The binder covered a patch of strands and loops on the CoA pyrophosphatase of an Acidimicrobiia bacterium, a surface where aromatic and aliphatic side chains lay among charged ones. All structures and outcomes described here were computed, and none came from an assay.

Target sequence: MAGEAVGFFAMASLWDTLGDLPGEHSGDRPATAAVLVPLFEDESDVVRVVITKRPDHMPSHPGQLAFPGGKIDPVDESVLAAALREADEEVGIEPHQVTPLGFLEPVSTNRFDVVVAPVVGRLNGIPKLVPDPAEVAATMVPPLHYFLNEDRWRTENWSGHELWFIEVEGEVLWGASAAIMRSLLAVIRGR

Starting minibinder, 91 residues: SEGETEEERRRREEYQNEYRDRFLRIYPKALLLAEKGPYPAEVKAKIRAIARRYKPRMQRLEEEKAPEEEFERLIEAFTRELRDLLRAYAQ

Two binder helices formed the starting interface. Arg20, Phe23 and Leu24 of the first joined Lys55, Met58 and Gln59 of the second around the target's Trp158. The first helix also reached the target's Glu156, Phe165 and Trp174. Each mutant was made from, and compared with, the best design so far, called the incumbent.

For Asp21→Gly + Glu35→Trp, the model expected binding to hold. In the first helix, position 21 only grazed the target either way, while position 35 traded a salt bridge with target Arg154 for packing against that residue, Phe165, Ile166 and Glu167. The pose shifted, and binder Leu24 lost two hydrophobic partners. Gains may have cancelled losses, and neither mutation was kept.

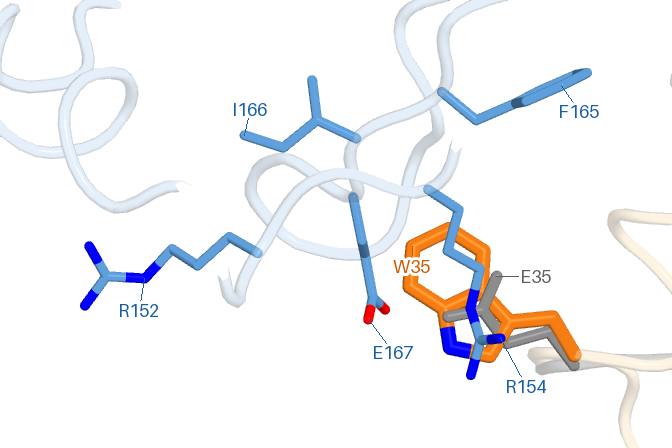
Glu35→Trp, with the old binder laid onto the new pose, the old side chain in gray, the new in orange, and target Arg152, Arg154, Phe165, Ile166 and Glu167 in blue. These views use one predicted model apiece and draw its polar contacts as dashes; the text counts only contacts that most of the models share.

Glu62→Trp, placed in the incumbent, seemed inconsequential for predicted binding. On the second helix, the glutamate had only brushed target Trp158, whereas the tryptophan rested against it. An added contact need not improve a design, and the starting sequence stayed.

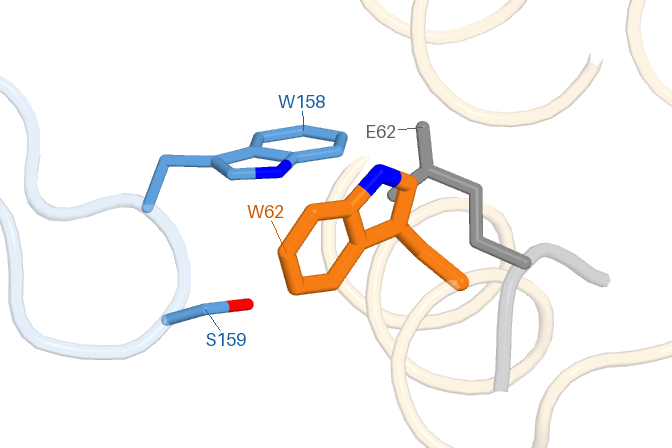
Glu62→Trp beside target Trp158 and Ser159.

The predicted affinity conferred by Pro28→Gly exceeded the incumbent's. Proline had pressed against target Phe165, which glycine scarcely reached. Along the same helix, binder Glu18, Asp21 and Arg25 gained contacts with target Ser60, Trp174 and the Pro62 backbone, respectively, although other contacts were lost. Proline cannot donate a helical hydrogen bond, so removing it may have let the helix settle better. This mutant became the incumbent.

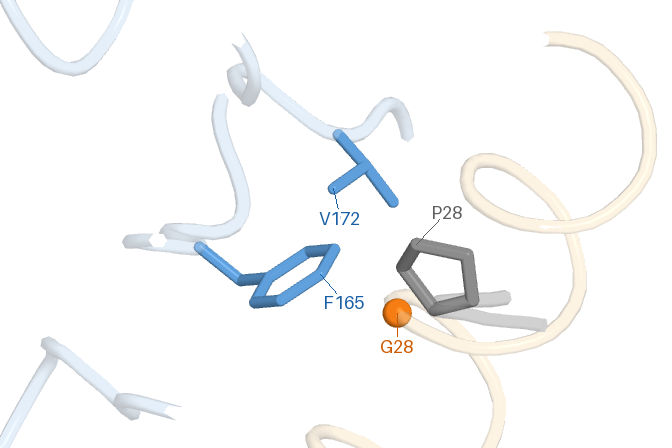
Pro28→Gly with target Phe165 and Val172.

Tyr27→His versus the incumbent gave a large predicted advantage to the incumbent. The first-helix tyrosine had lain against target Glu156, and the smaller, more polar histidine may have been a poor substitute. The mutant could not be placed reliably on the target, so its contacts offered no explanation.

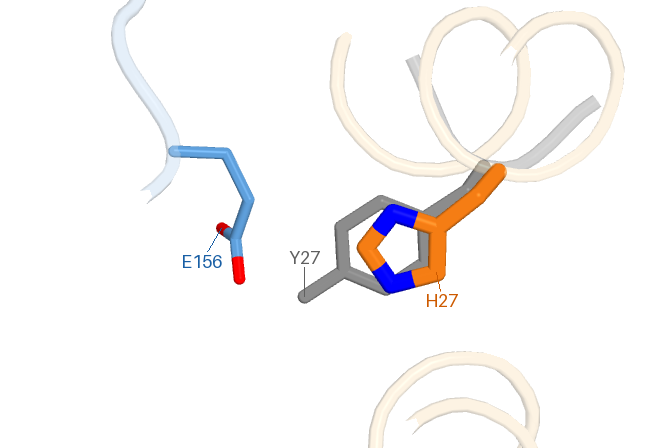
Tyr27→His with target Glu156.

For Leu32→Phe, the model expected little change in binding. Leucine already touched target Arg154, Phe165, Ile166, Glu167 and Val172 from the first helix, and phenylalanine met the same set. The ring apparently had little to add, and leucine stayed.

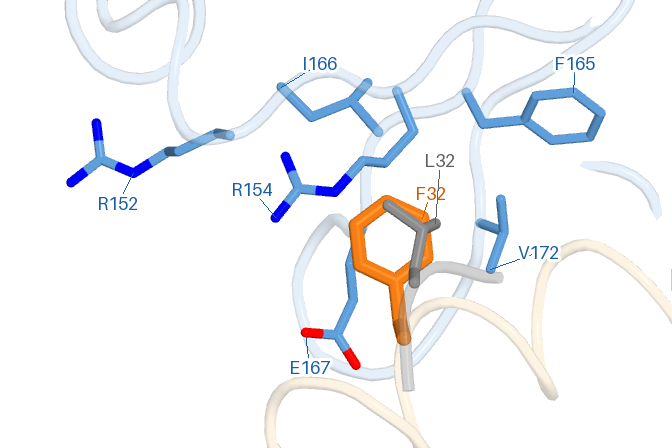
Leu32→Phe among target Arg154, Phe165, Ile166, Glu167 and Val172.

In the incumbent, Gln59→Glu appeared unfavorable to modelled binding. Both side chains leaned on target Trp158, and glutamate added a hydrogen bond to the target's Ser159 backbone. Elsewhere, however, binder Arg25 lost its backbone hydrogen bond to target Gly63 and its salt bridge to target Glu171. Those distant losses may have outweighed the gains.

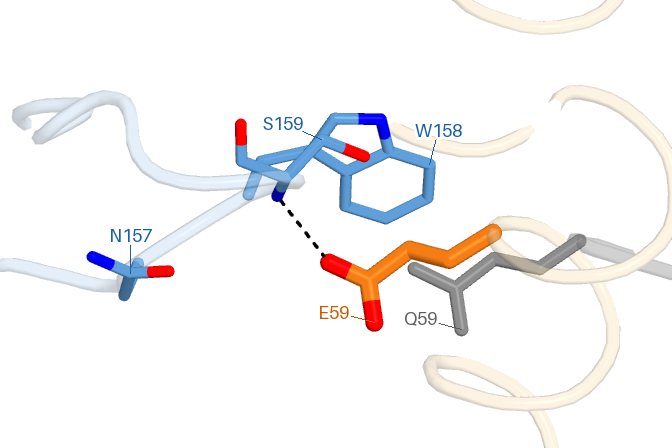
Gln59→Glu near target Asn157, Trp158 and Ser159.

The computed affinity with Met58→Gln trailed that of the incumbent. Both residues contacted target Trp158, so the contacts alone did not explain the drop. Plausibly, methionine's nonpolar side chain suited the indole ring better than an amide, which is costly to remove from water.

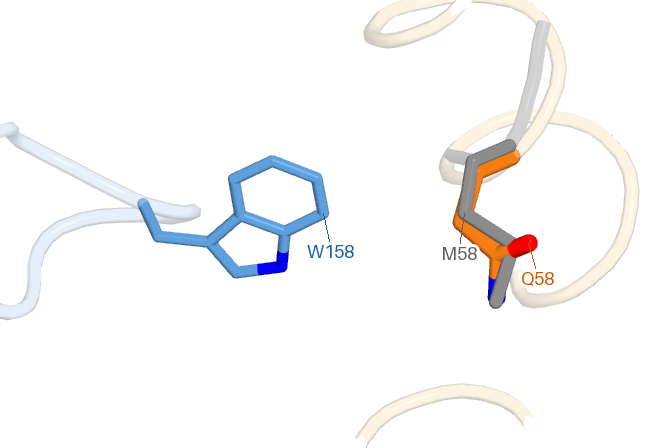
Met58→Gln beside target Trp158.

Glu13→Leu + Arg25→Gln versus the incumbent gave the mutant the advantage in predicted binding. In the first helix, Leu13 reached target Phe112, where glutamate had had no stable partner. Arg25 had formed a salt bridge with target Glu171 but also sat near the like charge of target Lys53. Neutral Gln25 kept the hydrogen bond to the target's Gly63 backbone, nestled against its Gln64 and Trp174, and hydrogen-bonded to the latter. Binder Lys29 took over the salt bridge. Both mutations were carried forward, though this comparison could not separate their effects.

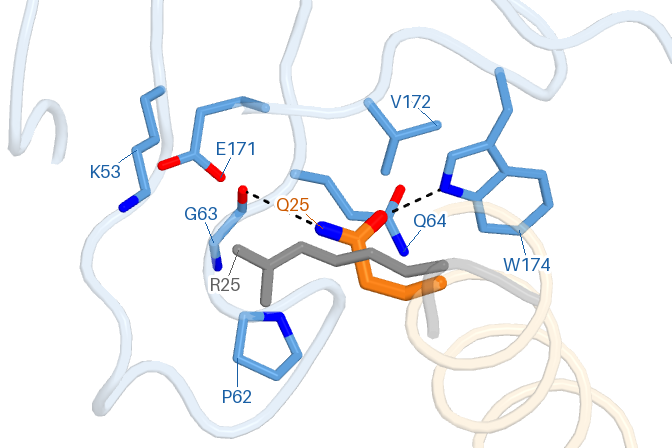
Arg25→Gln with target Lys53, Gly63, Gln64, Glu171 and Trp174.

Leu13→Glu left the model's expectation of binding about level. The reversion removed the contact with target Phe112 at no evident cost, which pointed to Arg25→Gln as the source of the preceding gain. The incumbent, still carrying Leu13, remained.

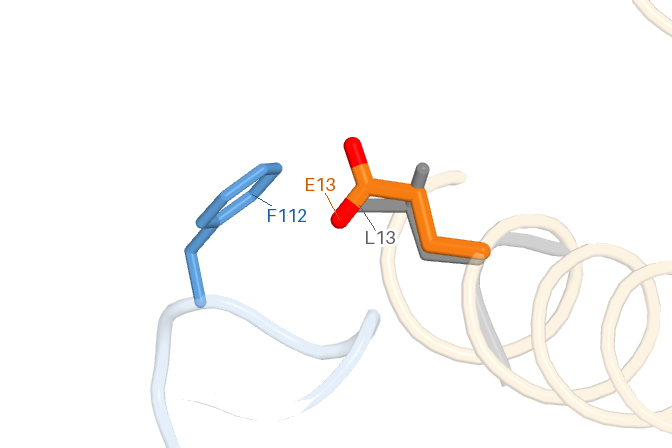
Leu13→Glu with target Phe112.

Gln25→Trp seemed, in the model, unfavorable to binding. Tryptophan spread across target Pro62, Gly63, Gln64, Val172 and Trp174 but made neither of glutamine's hydrogen bonds. Broader contact apparently could not replace well-placed polar groups.

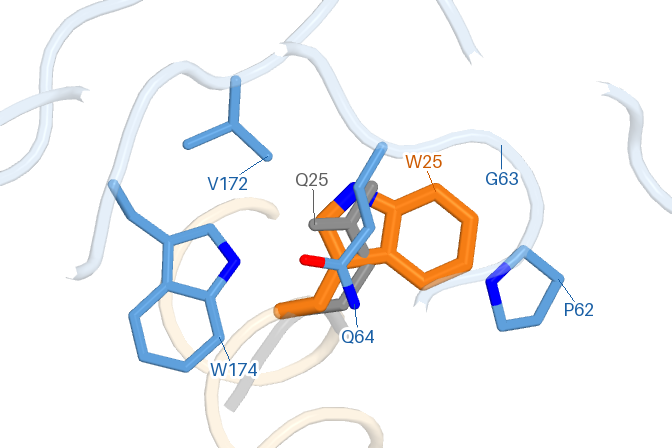
Gln25→Trp among target Pro62, Gly63, Gln64, Val172 and Trp174.

The affinity predicted for Gln25→Phe also fell short of the incumbent's. Phenylalanine covered much the same target residues, again without the hydrogen bonds. With either ring, binder Arg22 lost touch with target Pro62, so bulk may have compounded the problem. Gln25 stayed.

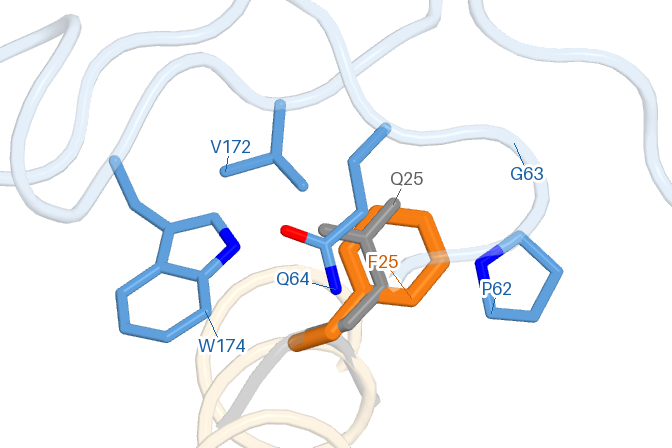
Gln25→Phe with target Gly63, Gln64, Val172 and Trp174.

Glu62→Ile against the incumbent was a tie in predicted binding and was not adopted. Like glutamate, isoleucine only skimmed target Trp158. Together with the earlier tryptophan, this suggested a tolerant position at the edge of the interface.

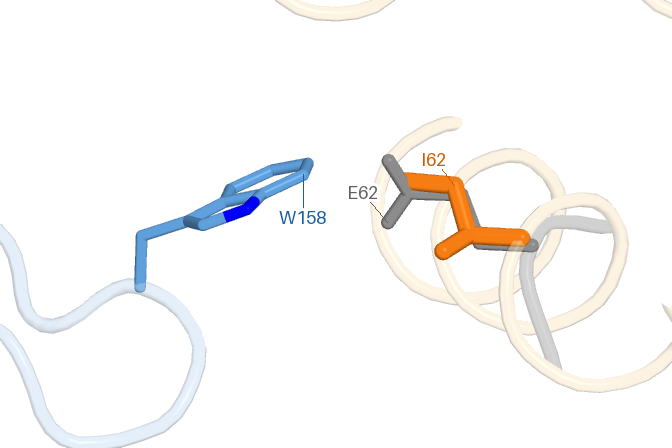
Glu62→Ile near target Trp158.

For Phe23→Ala, the model expected binding to fall. The phenyl ring had rested on target Trp158, and alanine's methyl group made no lasting target contact. Binder Tyr27 and Glu62 picked up contacts with that tryptophan, but these apparently did not make up for the missing ring.

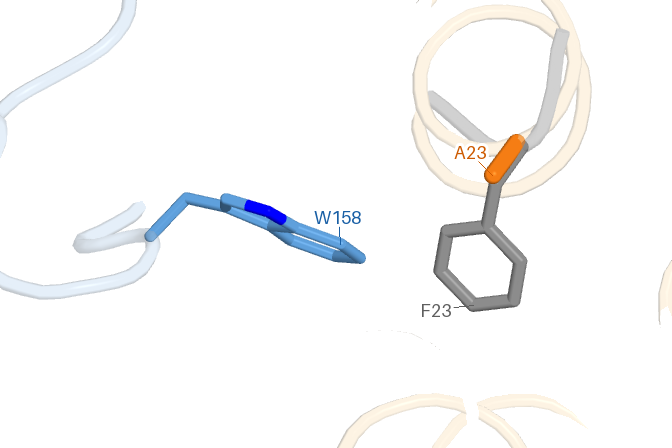
Phe23→Ala beside target Trp158.

Asn17→Ser appeared to make little difference to computed binding. Asparagine had touched target Phe112, and serine touched the neighboring Arg111 instead. This part of the first helix seemed able to swap partners cheaply, and the incumbent stood.

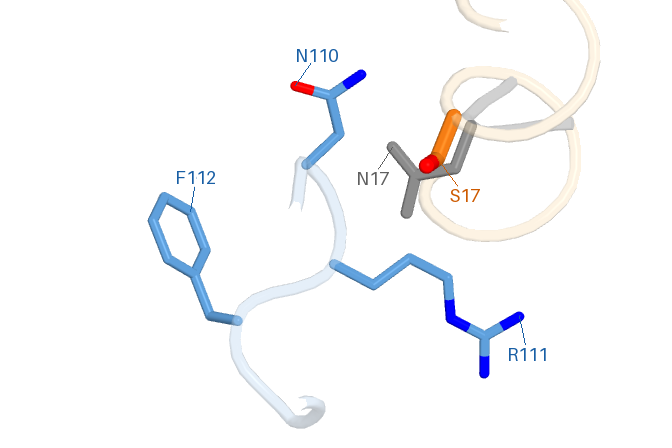
Asn17→Ser near target Asn110, Arg111 and Phe112.

The modelled affinity with Glu14→Ile roughly equalled the incumbent's. Glutamate had been just within reach of target Phe112, and isoleucine found no consistent partner. The position probably lay too far out for a hydrophobic side chain to help, and the mutation was dropped.

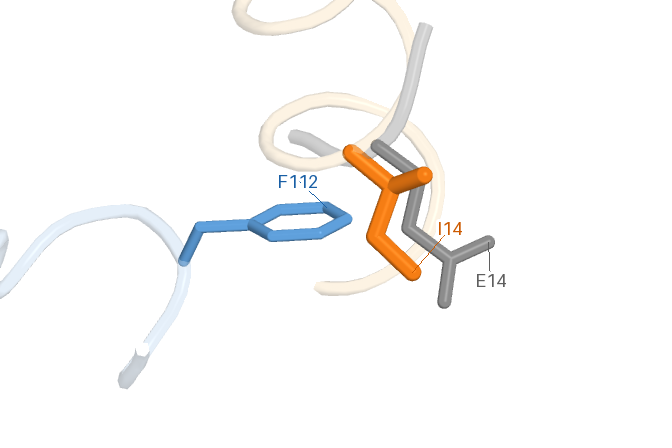
Glu14→Ile with target Phe112.

Leu32→Phe versus the incumbent, which now carried Leu13 and Gln25, gave the mutant the advantage in predicted binding. Here leucine touched only target Ile166, Glu167 and Val172, and the ring extended that reach to Arg154 and Phe165. Binder Asp21 and Glu62 also gained hydrogen bonds, to target Gln64 and Trp158 respectively. The same mutation had tied earlier, so the intervening changes may have left space for the larger side chain to fill. It was kept.

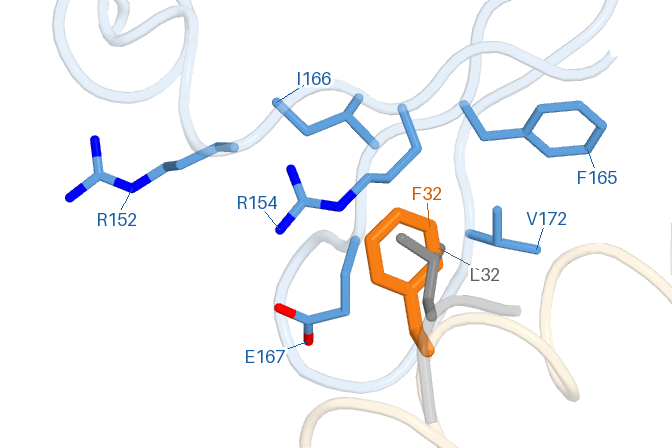
Leu32→Phe with target Arg152, Arg154, Phe165, Ile166, Glu167 and Val172.

The best design overall carried Glu13→Leu + Arg25→Gln + Pro28→Gly + Leu32→Phe. It was predicted to bind far better than the starting design, with a confidently modelled interface.

Final sequence: SEGETEEERRRRLEYQNEYRDRFLQIYGKALFLAEKGPYPAEVKAKIRAIARRYKPRMQRLEEEKAPEEEFERLIEAFTRELRDLLRAYAQ

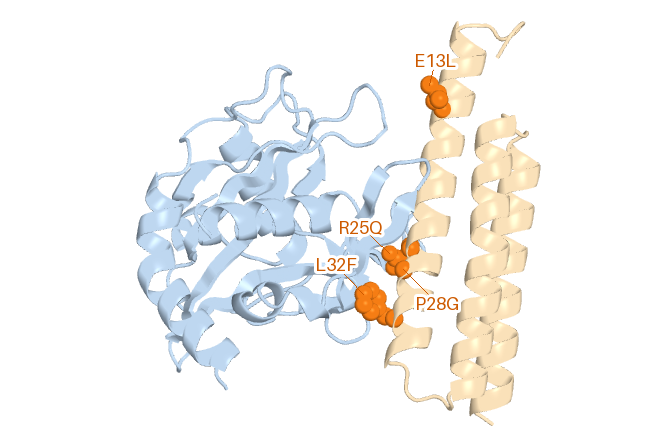
The whole final complex, with the target in pale blue, the binder in pale orange and side chains that differ from the start as orange spheres.

Against this target, the predictions favored a binder that surrounded target Trp158 with nonpolar side chains, notably Phe23 and Met58, and held Tyr27 against target Glu156. At binder position 25 they favored a neutral amide able to hydrogen-bond to target Gly63 and Trp174. They preferred glycine to proline at 28 and, once Leu13 and Gln25 were present, phenylalanine at 32 beside target Phe165. Binder Leu24 and Lys55 contacted target Trp158 in both the starting and final designs but were never varied, while positions 13, 14, 17 and 62 tolerated the changes tried. The substitutions to avoid, according to the predictions, were alanine at 23, an aromatic ring or a return to arginine at 25, glutamine at 58, glutamate at 59 and, above all, histidine at 27.